Q: The target is UPF0235 protein H0X00_16105 from Sporichthya sp.

Target sequence: MRVAIRVRPGSTRARVGGVHAEALVVQVSERAVDGKATEAALRALAAAFGVPRREIRLVSDPTSRNKVVAVTGDPVAL

Starting nanobody binder: QVQLVESGGGSVQPGESLRLSCQASGRIPSFLSLAWYRQAPGKQRELVARIFKTGFGMYGDSAWGRFTISRDNTRNTVYLQMTSLNVEDTAVYYCNGQLPISGPTNGGKDYWGRGTQVTVSS

The two are predicted to dock like this:
């Protein structure tokens, strides 16, 4: 399954939820300049879907914040 | 008891578009997610798209970039906008509603519509 996400780095807390332009919003506390915001977003997404991190893969990165992610299987809740 | 009823299927040519609708009626439970599945002749039923309570959608590889799932909570309706259709999209399309696993389990945790036929042929 594929999902579009919008990463918001530098937030006060990590959070998965909300929709921006049909993308799932993923907030992380890591800043974009630290080079760690993407991995933090994928870990937060895995936790939110209740799947191991290895079930989440980055498929494309058309901008620094807009990403397409593959999730193995069919998560039924968020 | 909830009923899911699909509509909007039909016959189209390759490259054309269709919009499927699924209307929920009756005693509508709080679905975790709503989905579109499809089954082509001789194939197993496959997940096309799923929309979560929060409004975001997920898509199978065959649907990505061509199909859009959406919902209208005021009408209790979920939609599948299909564009750039090809002959491999020919199938019966089914609406599905998923209930919580941790909630009361009554057997059968999913609700299914009867399906709507989509036929793509030149």
């Amino acid at each position: 399954m594929r999902v579009a996400i919008r990463v918001r780095p530098g937030s006060t807390r990590a959070r998965v939820g909300g929709v921006h332009a049909e993308a799932l919003v993923v907030q992380v506390s890591e800043r974009a300049v630290d080079g760690k915001a993407t991995e933090a977003a994928l870990r937060a997404l895995a936790a939110a879907f209740g799947v191991p991190r290895r079930e989440i893969r980055l498929v494309s990165d058309p901008t620094s914040r807009n990403k397409v992610v593959a999730v193995t299987g069919d998560p039924v809740a968020l | 008891q909830v009923q899911l009823v699909e509509s909007g299927g039909g016959s189209v040519q390759p490259g054309e578009s269709l919009r499927l609708s699924c209307q929920a009626s009756g005693r509508i439970p709080s679905f975790l997610s709503l989905a579109w599945y499809r089954q082509a002749p001789g194939k197993q039923r496959e997940l096309v798209a799923r929309i979560f309570k929060t409004g975001f959608g997920m898509y199978g590889d065959s649907a990505w970039g061509r199909f859009t799932i959406s919902r209208d909570n005021t009408r209790n309706t979920v939609y599948l906008q299909m564009t750039s259709l090809n002959v491999e999209d020919t199938a019966v399309y089914y609406c599905n509603g998923q209930l919580p696993i941790s909630g009361p389990t009554n057997g059968g945790k999913d609700y299914w519509g009867r399906g709507t036929q989509v036929t793509v042929s030149s």

A: The structures and binding effects here are all computed, not measured.

Q: Numbering sequentially along each chain, assume the binder takes S to E at position 33, G to R at 55, F to N at 56 and M to Q at 58. Is binding predicted to drop?

A: Yes, sharply, with no reliable pose. Binder F56 and M58 in CDR2 originally cover a hydrophobic target patch including V3 and F49. Polar replacements probably suit it poorly, though no single change can be blamed.

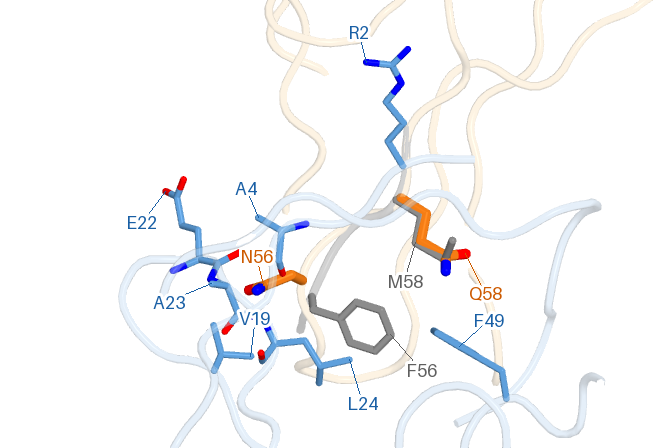
Replacements at 56 and 58, overlaid on the earlier pose near target L24 and F49, with old side chains gray, new ones orange and target residues blue. Throughout, dashed lines are the polar contacts of just the one model drawn; the text follows the consensus of the predictions, so the two can differ.

Q: What would you expect from F to L at position 56 alone?

A: Expect stronger binding, probably. Leucine keeps target V3 and L24, trading F49 and L78 for A23, while binder L32 and F52 gain target A77 and L78, respectively. A smaller hydrophobic group may let its neighbors settle closer. This becomes the working design.

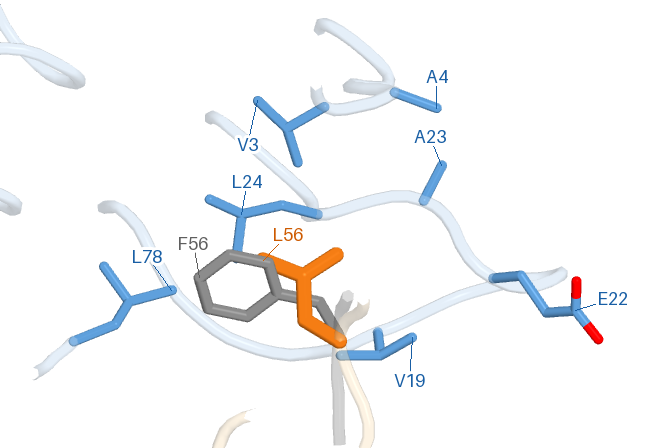
F to L at 56, near target V3, A23 and L24.

Q: Indicate whether T to N at position 54 with G to P at 103 raises, lowers or preserves binding.

A: The pair is predicted to raise it, and both are kept. Binder N54 rests against target V19, which threonine only grazes, although binder M58 loses target F49. Position 103 makes no lasting contact either way. Proline might stiffen CDR3, but the contributions can't be separated.

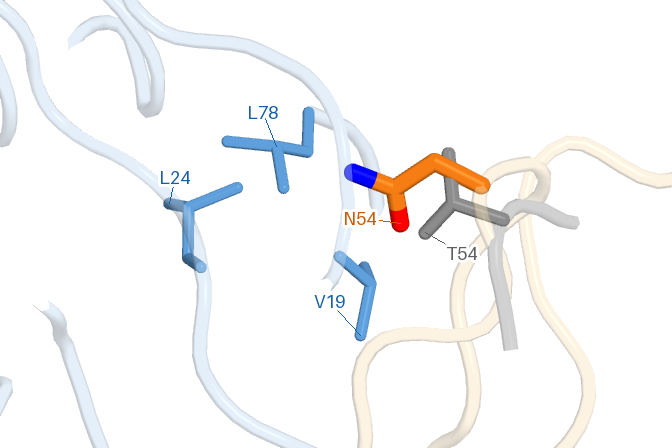
T to N at 54, near target V19.

Q: Does S to V at position 33 weaken the interaction?

A: Yes, it is predicted to, so serine stays. This CDR1 residue hydrogen-bonds to the backbone of target V76, and valine has no hydroxyl to do so. Binder Y37 and L47 also lose target D74, suggesting that serine helps seat this whole target loop.

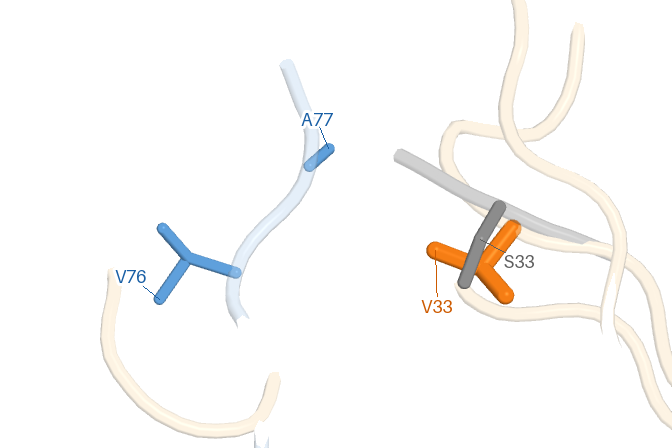
S to V at 33, near target V76 and A77.

Q: Tell me whether binding changes with S to G at position 33, R to H at 50, L to Q at 56 and Y to F at 59.

A: It seems to: predicted binding weakens greatly, and no convincing pose emerges. The candidate removes the serine hydroxyl, the arginine that forms a salt bridge with target D74, and the leucine against target V3 and L24. Any of these could matter.

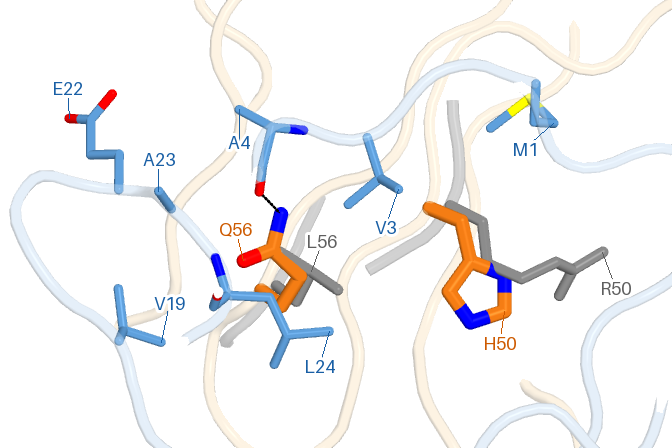
Replacements at 50 and 56, near target M1, V3 and L24.

Q: Assume S to N at position 33, F to D at 52, M to L at 58 and Y to D at 59. Is binding predicted to drop?

A: Yes, steeply, leaving the pose uncertain. Binder F52 lies against target F49 and the stretch from P75 to L78. Putting a charge on that nonpolar surface is a plausible cause, though it isn't isolated.

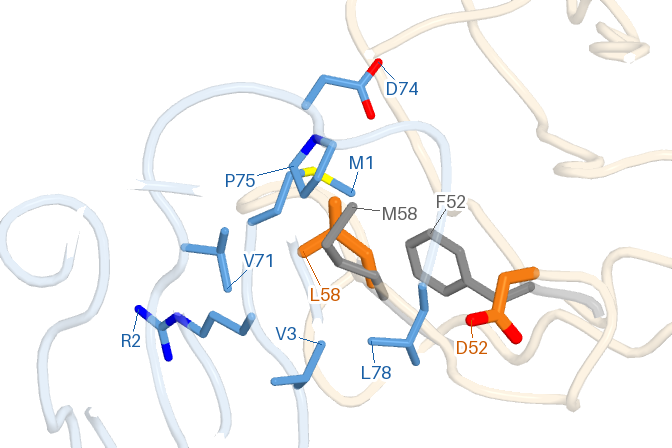
Replacements at 52 and 58, overlaid on the earlier pose near target V3, P75 and L78.

Q: What would you expect from L to G at position 32, R to S at 50, L to F at 56 and Y to L at 59?

A: Expect much weaker binding, likely. Binder S50 cannot reproduce the salt bridge, G32 hardly reaches target A77, and the hydrogen bonds to target D74 and V76 vanish. Binder F56 still meets its hydrophobic patch and L59 keeps the backbone bond to target R2, so the trouble seems centered on the D74 loop.

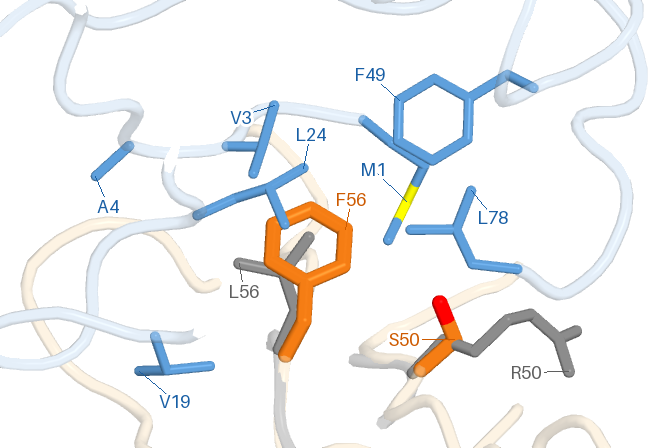
Replacements at 50 and 56, near target M1, V3 and F49.

Q: Indicate how binding responds to S to F at position 33, G to Y at 57, M to L at 58 and Y to Q at 59.

A: Predicted binding falls greatly, and the pose moves. Binder Y57 gains hydrogen bonds to the target backbone at E22 and L24, and L58 adds target V3 and F49. However, binder F33 loses the bond to target V76, and contacts with target D74 and A77 go too. The gains apparently don't compensate.

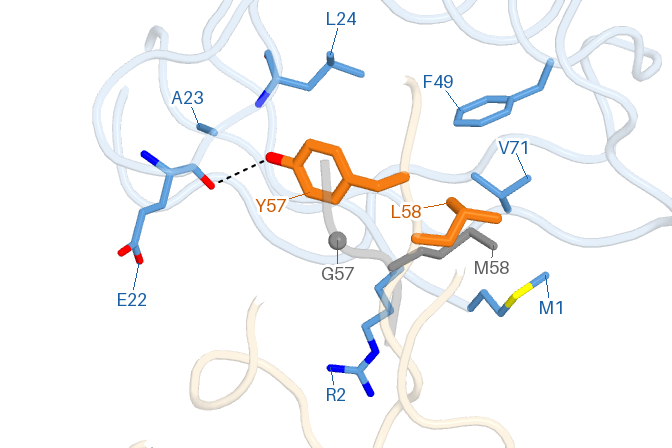
Replacements at 57 and 58, near target E22, L24 and F49.

Q: Does L to Y at position 32 weaken the interaction?

A: Yes, in the prediction. Tyrosine still touches target A77, and binder M58 regains target F49, but neighboring binder S33 loses its hydrogen bond. The ring may fit this spot less well.

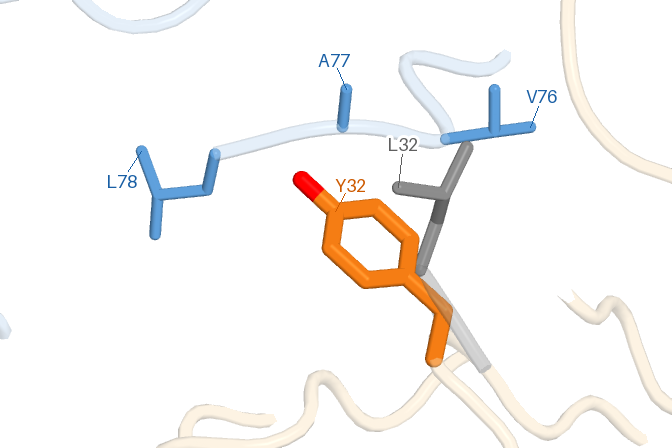
L to Y at 32, near target V76 and A77.

Q: Tell me whether binding changes with L to M at position 34, F to Y at 52, M to V at 58 and Q to I at 98.

A: It seems to: predicted binding improves, and all four join the working design. Binder Y52 keeps phenylalanine's contacts and adds a hydrogen bond to the backbone of target P75. Binder V58 keeps target M1 and trades V71 and P75 for V3, I98 offers target V76 a nonpolar partner, and position 34 still makes no stable contact. Binder N54 and W64 lose some packing. The new bond may help, but credit belongs to the set.

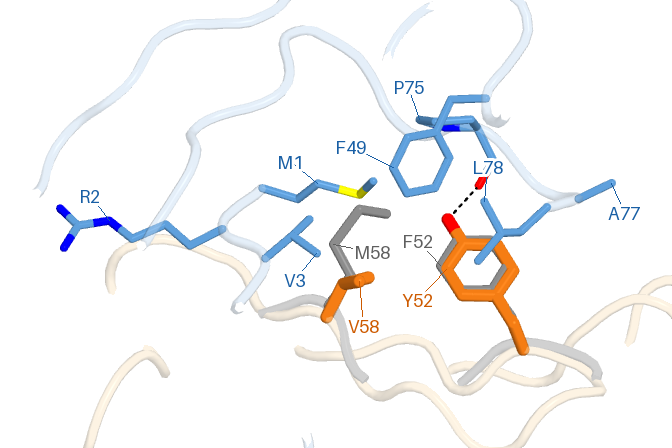
Replacements at 52 and 58, near target M1, V3 and P75.

Q: Assume G to A at position 55 and Y to H at 59. Is binding predicted to drop?

A: Yes, heavily, without a dependable pose. Binder G55 only brushes target V19, and Y59 bonds to target R2 through its backbone, so contacts don't explain this. Glycine may permit a turn that alanine strains.

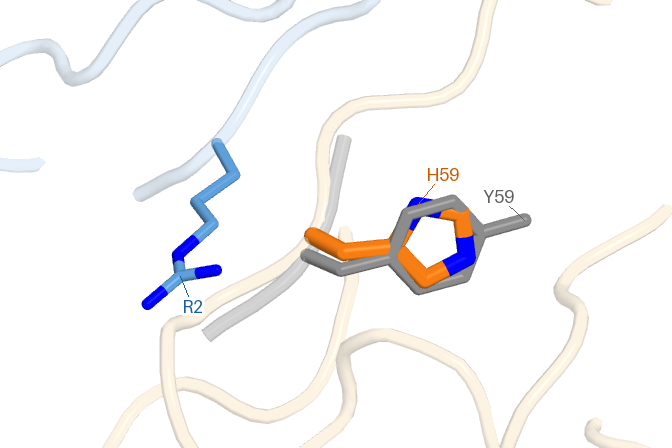
Y to H at 59, overlaid on the earlier pose near target R2.

Q: What would you expect from L to F at position 32?

A: Expect weaker binding, likely. Both residues touch target A77, so contacts give no clear reason. Together with the tyrosine candidate, this suggests that leucine's shape fits better than a ring.

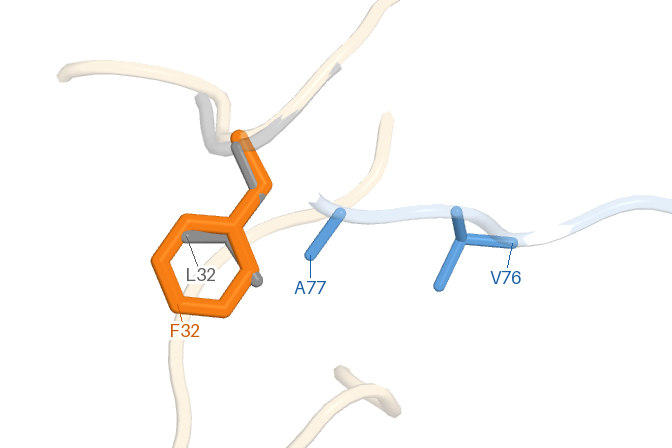
L to F at 32, near target V76 and A77.

Q: Indicate whether L to N at position 56 raises, lowers or preserves binding.

A: It is predicted to lower it drastically, with no trustworthy pose. Asparagine is near leucine in size but polar, so target V3 and L24 probably need a hydrophobic partner.

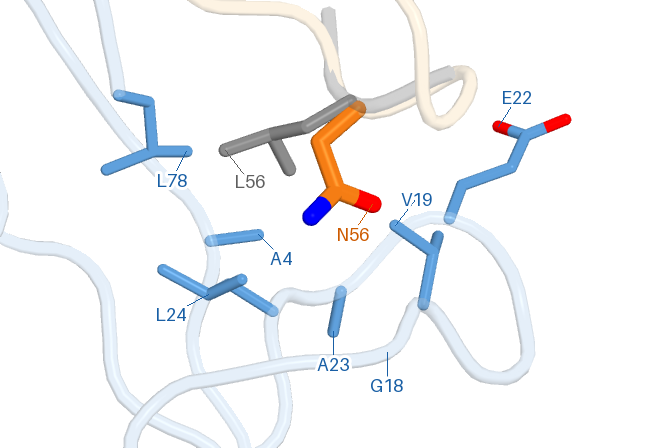
L to N at 56, overlaid on the earlier pose near target A23 and L24.

Q: Does L to G at position 56 weaken the interaction?

A: Yes, severely in the prediction, and the pose is again unresolved. Glycine leaves no side chain to cover target V3 and L24, suggesting that the space needs filling and that avoiding a polar group isn't enough.

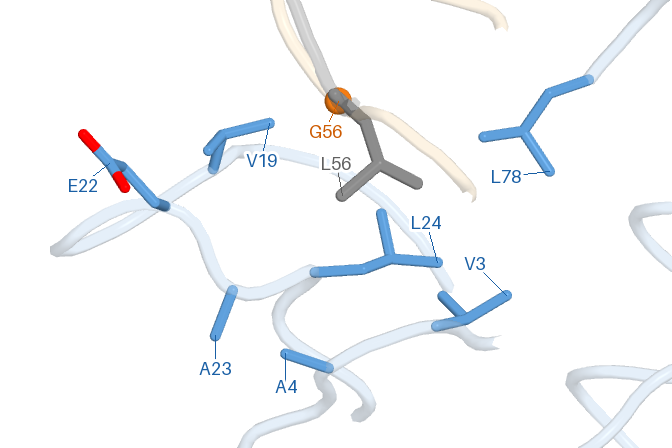
L to G at 56, overlaid on the earlier pose near target V3 and L24.

Q: Tell me whether binding changes with L to Q at position 32 and Y to M at 59.

A: It seems to: predicted binding weakens. Binder M59 retains the backbone bond to target R2, while Q32 only skims target V76 and A77. Looser packing there is a possible cause, though either replacement could contribute.

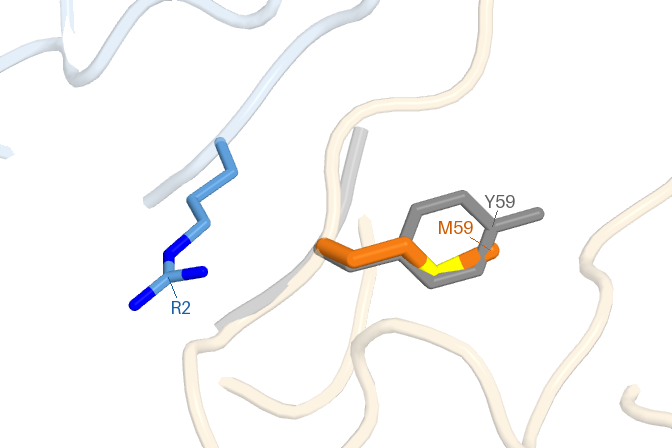
Y to M at 59, near target R2.

Q: Assume R to I at position 50. Is binding predicted to drop?

A: Yes, by a wide margin. Uncharged isoleucine loses both the salt bridge to target D74 and the packing on V76, and just grazes target M1. Binder L32, S33 and Y37 also lose their hold on that loop, so arginine appears to anchor it.

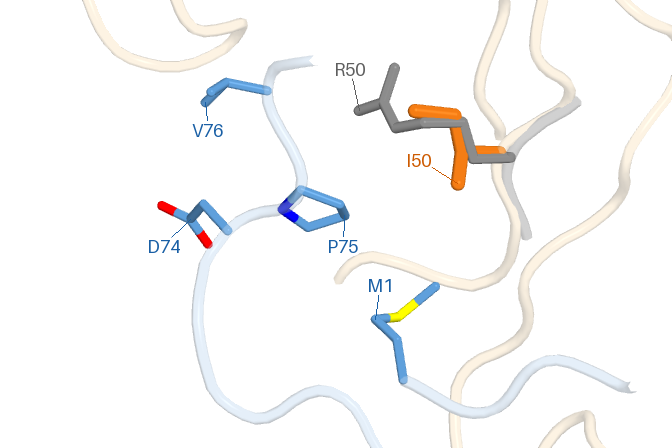
R to I at 50, near target M1, D74 and V76.

Q: Which design is best overall?

A: The working design, carrying N54, L56, P103, M34, Y52, V58 and I98. It has a confidently modelled interface and is predicted to bind far better than the start.

Final sequence: QVQLVESGGGSVQPGESLRLSCQASGRIPSFLSMAWYRQAPGKQRELVARIYKNGLGVYGDSAWGRFTISRDNTRNTVYLQMTSLNVEDTAVYYCNGILPISPPTNGGKDYWGRGTQVTVSS

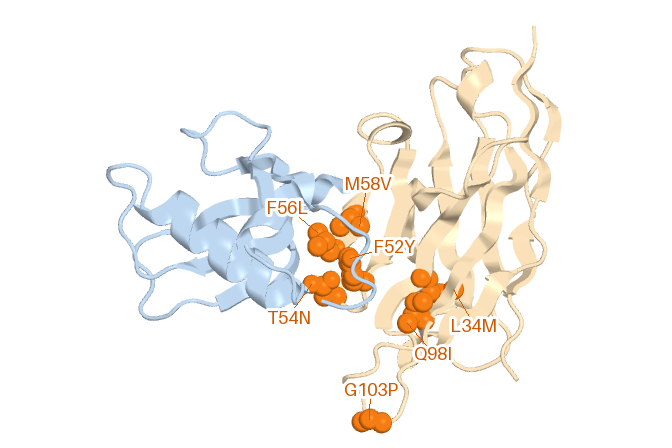
The final complex, with the target pale blue, the binder pale orange and changed side chains as orange spheres.

Q: What does this target want from a binder?

A: At the target's D74 to L78 loop, the predictions favor binder R50 for the salt bridge, S33 and Y37 for hydrogen bonds, and L32 for packing. Binder Y52 and I98 also fit here, though they are only assessed within a group.

At the target's first strand and nearby L24, they favor hydrophobic side chains, especially binder L56, alongside V58. Target R2 is held by binder D61's negative charge, W64's ring and the backbone at 59.

The predictions argue against polar residues or glycine at binder position 56, rings at 32, and losing the serine at 33 or the arginine at 50. Less certainly, they favor keeping G55 and Y59.